# Substitutions in a minibinder against an Activator of Hsp90 ATPase homologue domain

The binder covered a patch of β-strands and adjoining loops, where charged side chains bordered histidines, small residues and exposed backbone. This surface belonged to the Activator of Hsp90 ATPase homologue 1/2-like C-terminal domain-containing protein from Actinomycetes. All structures and outcomes here were computed, not measured.

Target sequence: MTTADHDRIEREITIDAPVDRVWTLVSEPGWYINDKQITEHRIETRGEVTIVHDPTHGAFAMLVLELDEPRYAAFRWLIDADDPQSTSTLVEFWLTETDSGVVLKVAESGFASLDDSDANRRSRFEDHSDGWRIELELARDHLTRQDARA

Starting minibinder, 66 residues: NEERIEELKQELKRLTYAIQETKRMLAHARKDPEGAELPVYMLEEMAKELEAEYMRVLDEEDRAKQ

Computed backbone of the complex, before any changes:
């Protein structure tokens, strides 16, 4: 029971793309559920819960907490799609314009409060910690390769 | 038909579990083929079949909601 606080992940990346392009991506619930490249996801609303369908990984349930375009987005990543009161992590994105592009910061927190064993909470924290690095790199690669003109 | 939509939602939930379990088994089999209960090629085919089934059930649910 003496596990270290594995509760919060923070990562950031600088993306050479207009803030509105970055916003369009990160404001989509579950944009970060990918296999090797950014993909579009089927979104379904079930009452207050948003279900993200990815045929490669299955269904994921989220609550959309806040969309403060173009600067901030917040979601809850639920354990149980059928219970919005189930334990969850908080996923937050901040977008900051700079001379070198847009700084995209992610924080995911609340791992220590998940209703699971200590081993599973730690494993999830470690998997997501590496996963956020990978997903931010995918986002940068995706957004810097697309034509910004429409 | 709310009863049919509920059945489809439960099927998507079961498929999600099956997909994630198959991918866990696949990761293990790739690291230790001799210790795995199923060979990598079989797990890869199972994952592809589950993905296709997920798409079919999802499409059916969408149609049922109309």
């Amino acid at each position: 029971m003496t596990t270290a606080d594995h509760d919060r992940i923070e990562r950031e990346i600088t993306i050479d793309a207009p803030v509105d392009r970055v916003w369009t991506l990160v404001s989509e619930p579950g944009w970060y559920i990918n296999d090797k490249q950014i993909t579009e996801h089927r979104i379904e609303t079930r009452g207050e819960v948003t279900i993200v369908h990815d045929p490669t990984h299955g269904a994921f349930a989220m609550l959309v907490l806040e969309l403060d375009e173009p600067r901030y987005a917040a979601f809850r990543w639920l354990i149980d799609a059928d219970d919005p009161q189930s334990t969850s992590t908080l996923v937050e994105f901040w977008l900051t314009e700079t001379d070198s592009g847009v700084v995209l910061k992610v924080a995911e927190s609340g791992f220590a409060s998940l209703d699971d064993s200590d081993a599973n909470r730690r494993s999830r924290f470690e998997d997501h910690s590496d996963g956020w690095r990978i997903e931010l790199e995918l986002a940068r690669d995706h957004l810097t390769r697309q034509d910004a003109r429409a | 038909n709310e009863e049919r939509i509920e059945e489809l939602k439960q099927e998507l939930k079961r498929l999600t579990y099956a997909i994630q379990e198959t991918k866990r088994m696949l990761a293990h089999a790739r690291k230790d083929p001799e210790g795995a209960e199923l060979p990598v090629y079989m797990l890869e085919e199972m994952a592809k079949e589950l993905e296709a089934e997920y798409m079919r059930v999802l499409d059916e649910e969408d149609r049922a909601k109309q």

Two binder helices formed the interface. Thr16, Ile19 and Gln20 of the first met the target from His57 to Ala59. On the second, Tyr54 lay against target His53, while Asp62 and Lys65 paired with target Arg42 and Glu44. Each round modified the best design so far and was compared with it.

## Round 1: K9W + K65R

K9W + K65R was predicted to boost binding, and both substitutions were carried forward. In the first helix, Lys9 had rested against the like-charged target Arg46. Trp9 packed against Arg46, Ile51, Ala59 and Ala81 and hydrogen-bonded to Asp82, plausibly replacing repulsion with buried surface. Arg65 kept the salt bridge to target Glu44, while Arg46 switched partners from binder Glu61 to Glu6. This round alone could not apportion the gain.

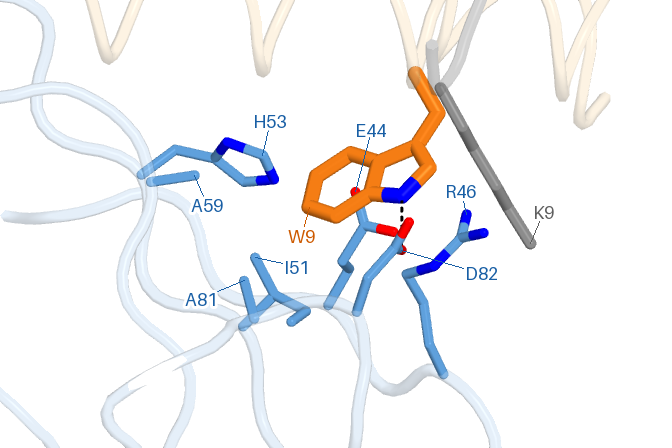
K9W is shown with the old side chain in gray, the new one in orange, and target residues including Arg46, Ile51 and Asp82 in blue. Dashes in these pictures mark polar contacts in a single prediction; the text counts only contacts that most of the models share.

## Round 2: T16R

The T16R variant was predicted to bind far worse and was dropped. Thr16 had packed against target Gly58 and hydrogen-bonded to the Ala59 backbone. In a shifted pose, Arg16 instead met target Glu66, Tyr72 and Trp94, while binder Trp9 lost part of its packing and Lys13 its salt bridge. Arginine was probably too long for a position so near the target backbone.

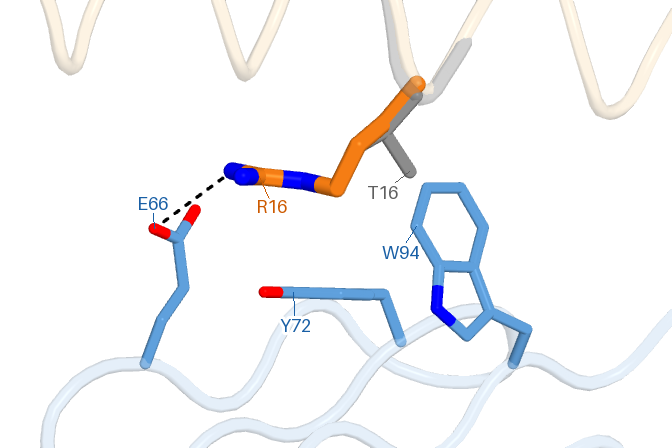
T16R is shown near target Glu66, Tyr72 and Trp94, with the old binder laid onto the new pose.

## Round 3: Q20M + D59A

Together, Q20M + D59A were predicted to diminish binding sharply, and neither was kept. Gln20 had hydrogen-bonded to the target His57 backbone, and Asp59, on the second helix, had paired with target Arg42. The variant could not be placed reliably. Both replacements were nonpolar, so either lost interaction might have been responsible.

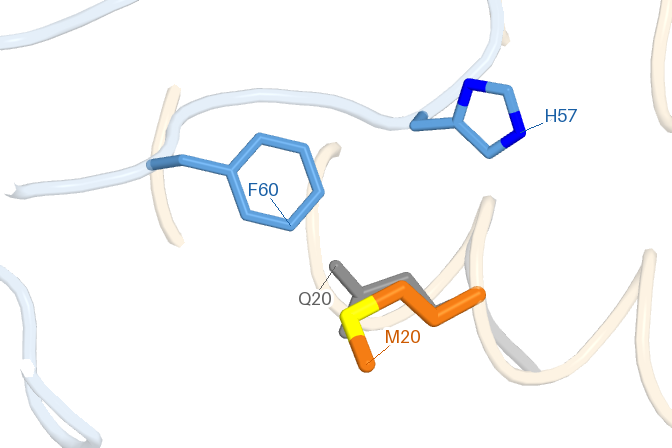
Q20M is shown near target His57 and Phe60, with the variant laid onto the earlier pose.

## Round 4: Y54W + D62A

With Y54W + D62A, the design was predicted to bind much worse and was set aside. Tyr54 had hydrogen-bonded to target His53 and the Ala59 backbone. Trp54, lacking the hydroxyl, packed against His53 and Pro55 but made neither bond. Ala62 only grazed target Arg42, where aspartate had formed a salt bridge, and binder Glu51 lost contact with Pro55. Both substitutions could have contributed.

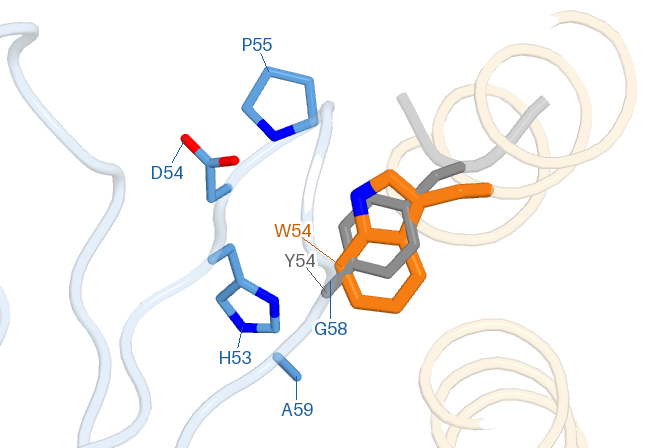
Y54W is shown beside target His53, Pro55, Gly58 and Ala59.

## Round 5: W9K + E51Q

W9K + E51Q was predicted to diminish binding and was not retained. Lys9 gained a salt bridge to target Glu44, but gave up the broad packing of tryptophan and returned a positive charge to the vicinity of Arg46. On the second helix, Gln51 touched target Pro55, whereas glutamate had also touched Thr56. The lost ring was a plausible cause, although the pairing left this open.

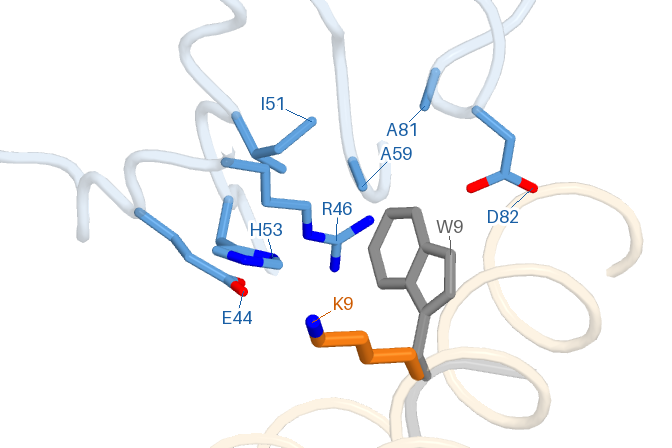
W9K is shown among target Glu44, Arg46, Ile51 and Asp82.

## Round 6: K13R + D59E

The K13R + D59E variant was predicted to bind far worse and was discarded. Lys13 and Asp59 had formed salt bridges with target Asp82 and Arg42, respectively, and no dependable pose emerged after their replacement. Both charges were preserved, which suggested that length or shape mattered at one or both positions.

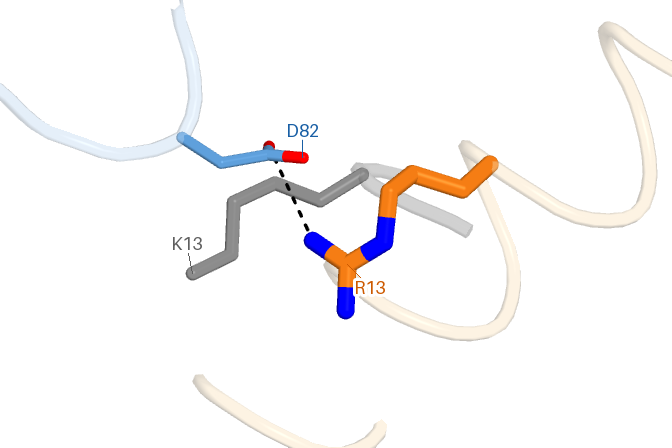
K13R is shown with target Asp82.

## Round 7: W9V

On its own, W9V was predicted to diminish binding, so tryptophan stayed. Valine made only glancing contact with target Arg46 and lost the interactions with Ile51, Ala59, Ala81 and Asp82. An uncharged side chain was apparently insufficient without the reach or hydrogen-bond donor of the indole ring.

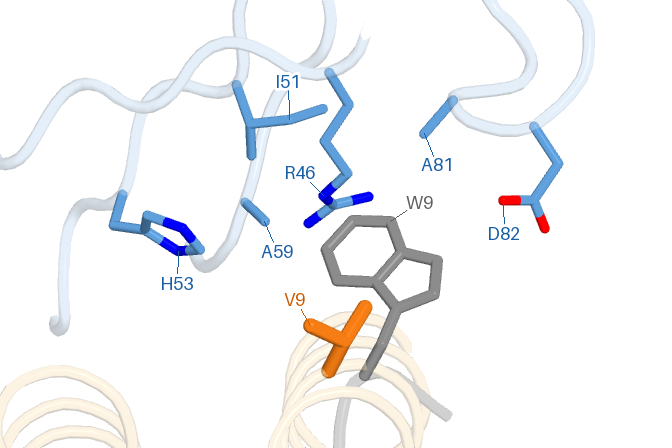
W9V is shown with target Arg46, Ile51, Ala59, Ala81 and Asp82.

## Round 8: T16W

Carrying T16W, the binder was predicted to bind worse, and Thr16 was retained. The contacts with target Gly58 and Ala59 gave way to a different pose, in which Trp16 hydrogen-bonded to the Asp127 backbone and lay against Asp130, Gly131 and Ile134. As with arginine, the original site seemed unable to accommodate the bulk.

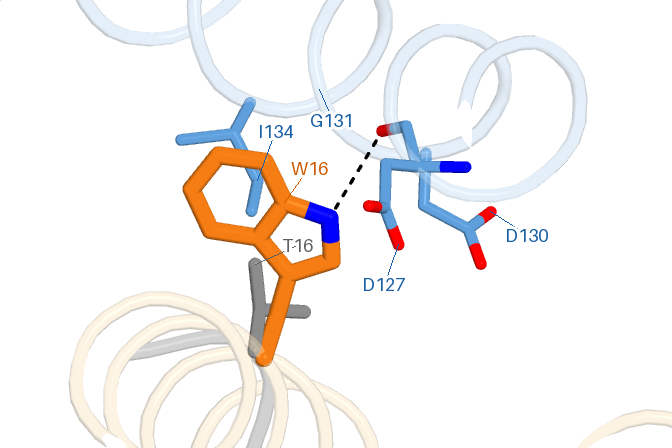
T16W is shown near target Asp127, Asp130, Gly131 and Ile134, with the old binder laid onto the new pose.

## Round 9: E61K

E61K was predicted to diminish binding greatly and was rejected. Glu61, late in the second helix, had sat near the like-charged target Glu44, yet reversing its charge left no credible pose. The contacts did not explain this, although repulsion from the neighbouring target Arg46 was one possibility.

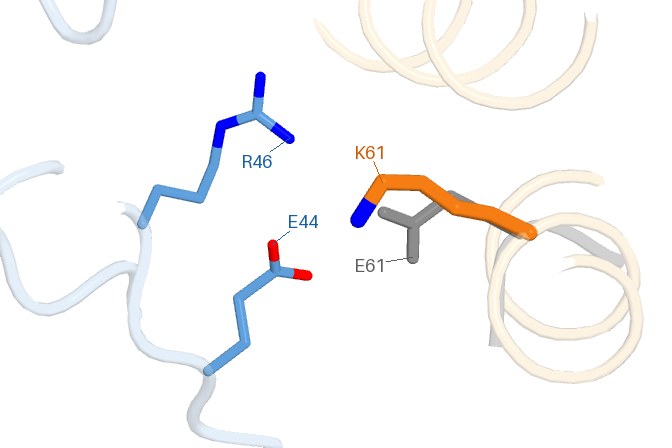
E61K is shown with target Glu44 and Arg46, with the variant superimposed on the earlier pose.

## Round 10: Y54L

After Y54L, the design was predicted to bind much worse, and tyrosine remained. The variant had no reliable placement. Leucine could not reproduce the hydrogen bonds to target His53 and the Ala59 backbone, or offer a flat ring to His53 and Gly58. Hydrophobicity alone therefore appeared inadequate here.

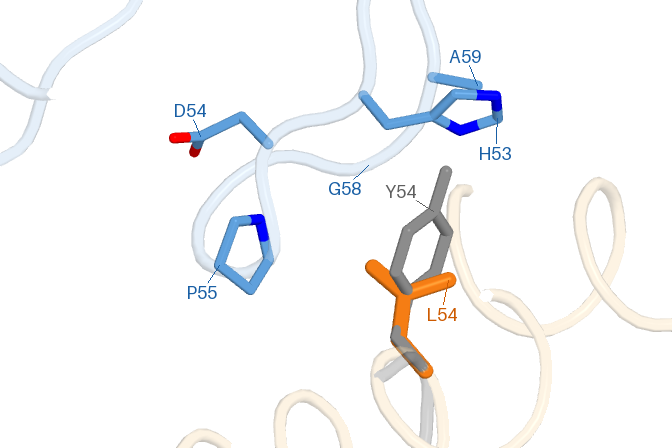
Y54L is shown on the earlier pose, beside target His53, Gly58 and Ala59.

## Round 11: K23L

The K23L variant was predicted to bind better and became the best design so far. Lys23, on the first helix, had leaned on target Thr56. Leu23 packed against His57 instead, and binder Glu51 gained a hydrogen bond to Thr56. Leucine may have given the histidine ring a better nonpolar partner while freeing Thr56 for that bond.

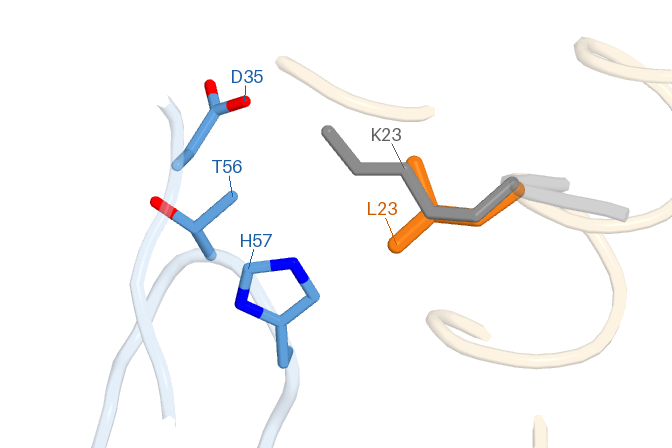
K23L is shown with target Asp35, Thr56 and His57.

## Round 12: W9F + E61R

W9F + E61R was predicted to diminish binding severely and went no further. No trustworthy pose was obtained. Phenylalanine lacked the donor with which Trp9 bonded to target Asp82, and Arg61 repeated the charge reversal of round 9. Because that reversal might have sufficed, phenylalanine could not be judged separately.

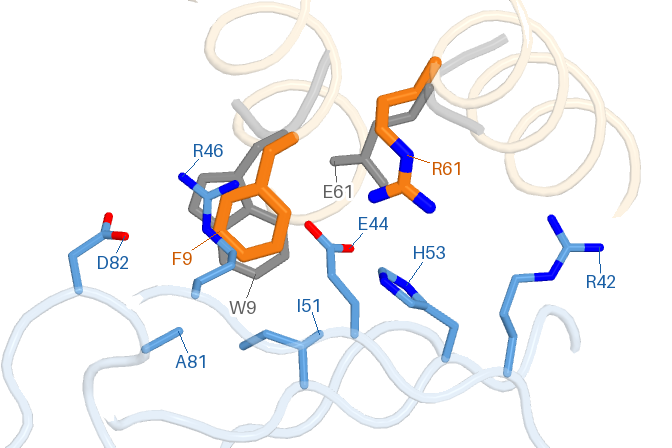
W9F + E61R is shown laid onto the earlier pose, near target Glu44, Arg46, Ile51 and Asp82.

## Round 13: R65K

R65K was predicted to leave binding essentially unchanged, and Arg65 stayed. Lysine preserved the salt bridge to target Glu44, although binder Glu51 lost its hydrogen bond to Thr56. Either positive residue seemed adequate, which pointed to Trp9 as the main source of the gain in round 1.

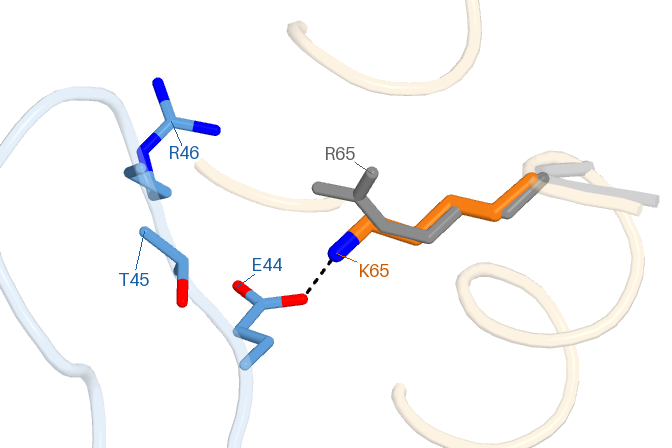
R65K is shown beside target Glu44, Thr45 and Arg46.

## Round 14: Q10Y

With Q10Y, the binder was predicted to bind far worse, so glutamine was kept. Gln10, on the first helix, had only brushed target Asp82, yet the tyrosine variant could not be positioned with confidence. So slight a contact did not account for so large a loss.

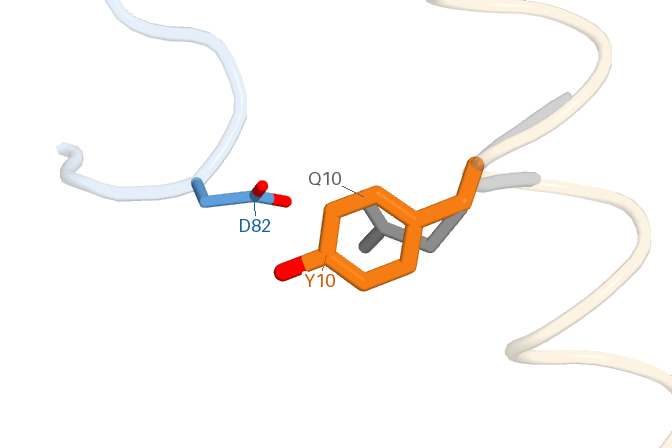
Q10Y is shown near target Asp82, with the variant laid onto the earlier pose.

## Round 15: Y54E + D59G

The combination Y54E + D59G was predicted to diminish binding steeply and was abandoned. It yielded no convincing pose. Glu54 put a charge where a ring had covered target His53, Pro55 and Gly58. Gly59 removed a partner of target Arg42 and may also have loosened the helix. These effects could not be separated.

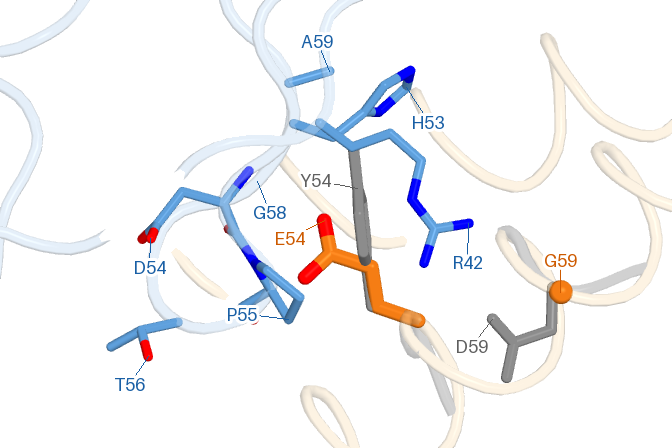
Y54E + D59G is shown on the earlier pose, with target Arg42, His53, Pro55 and Gly58.

## Round 16: E61T

The E61T variant was predicted to bind about as well and was not adopted. Threonine removed the like charge near target Glu44 but made no lasting contact of its own. Glutamate thus seemed dispensable, and the earlier losses involving this position more likely reflected the introduction of a long, positive side chain.

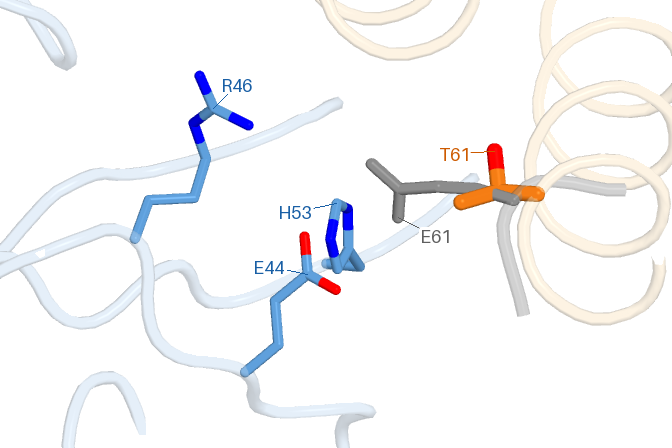
E61T is shown with target Glu44, Arg46 and His53.

## Round 17: T16Y

T16Y was predicted to diminish binding drastically, leaving Thr16 in place. The close fit against target Gly58 and Ala59 was replaced by no well-defined pose. Together with arginine and tryptophan, tyrosine supported the inference that this position had little room.

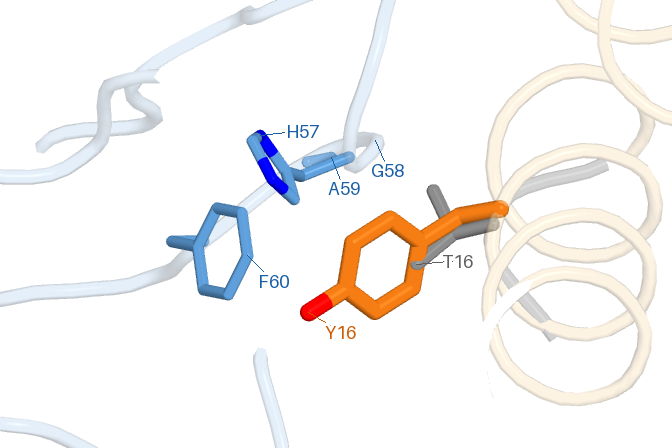
T16Y is shown superimposed on the earlier pose, beside target His57, Gly58, Ala59 and Phe60.

## Round 18: E51Q

E51Q alone was predicted to boost binding and was carried forward. Glu51 had packed against target Pro55 and Thr56 and hydrogen-bonded to Thr56. Gln51 stayed against Thr56 and bonded to its backbone, while both it and binder Tyr54 lost contact with Pro55. A neutral amide, which can donate a hydrogen bond and is easier to bury than a carboxylate, probably suited this loop better. The result also implicated W9K in the loss of round 5, although position 23 had since changed.

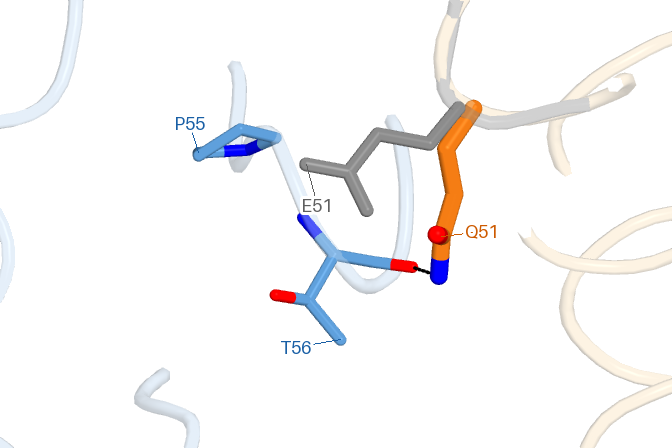
E51Q is shown beside target Pro55 and Thr56.

## The final design and what the predictions favored

The best design overall carried K9W + K23L + E51Q + K65R. It was predicted to bind far better than the start, with a confidently modelled interface.

Final sequence: NEERIEELWQELKRLTYAIQETLRMLAHARKDPEGAELPVYMLEEMAKELQAEYMRVLDEEDRARQ

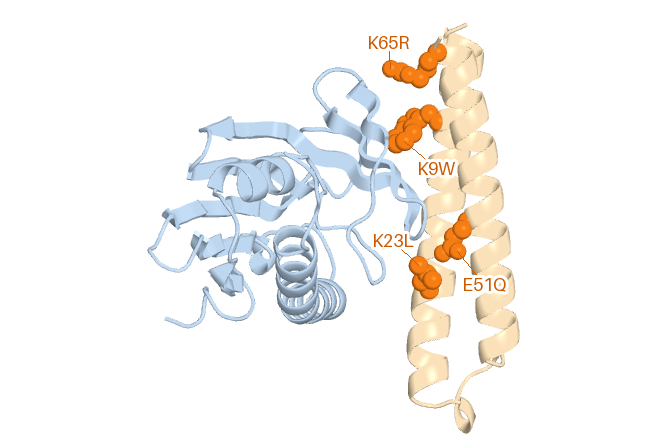
The final complex is shown with the target in pale blue, the binder in pale orange, and side chains that differ from the start as orange spheres.

On the binder's first helix, the predictions favored tryptophan at position 9, spanning target Arg46, Ile51, Ala59 and Ala81, and a small, hydrogen-bonding threonine at 16. Leucine was preferred to lysine at 23, although its His57 contact was not evident in the final model. On the second helix, they favored glutamine at 51 for the target Thr56 backbone, and tyrosine at 54 for both packing and hydrogen bonds.

Around this centre, the favored design matched charges: binder Glu6 with target Arg46, Lys13 with Asp82, Asp59 and Asp62 with Arg42, and Arg65, for which lysine also served, with Glu44. Binder positions 13, 20, 59 and 62 were altered only in pairs, always with large predicted losses, so retaining them was the cautious choice. The predictions argued against bulk at 16, valine or lysine at 9, tyrosine at 10, a positive charge at 61, and replacement of Tyr54.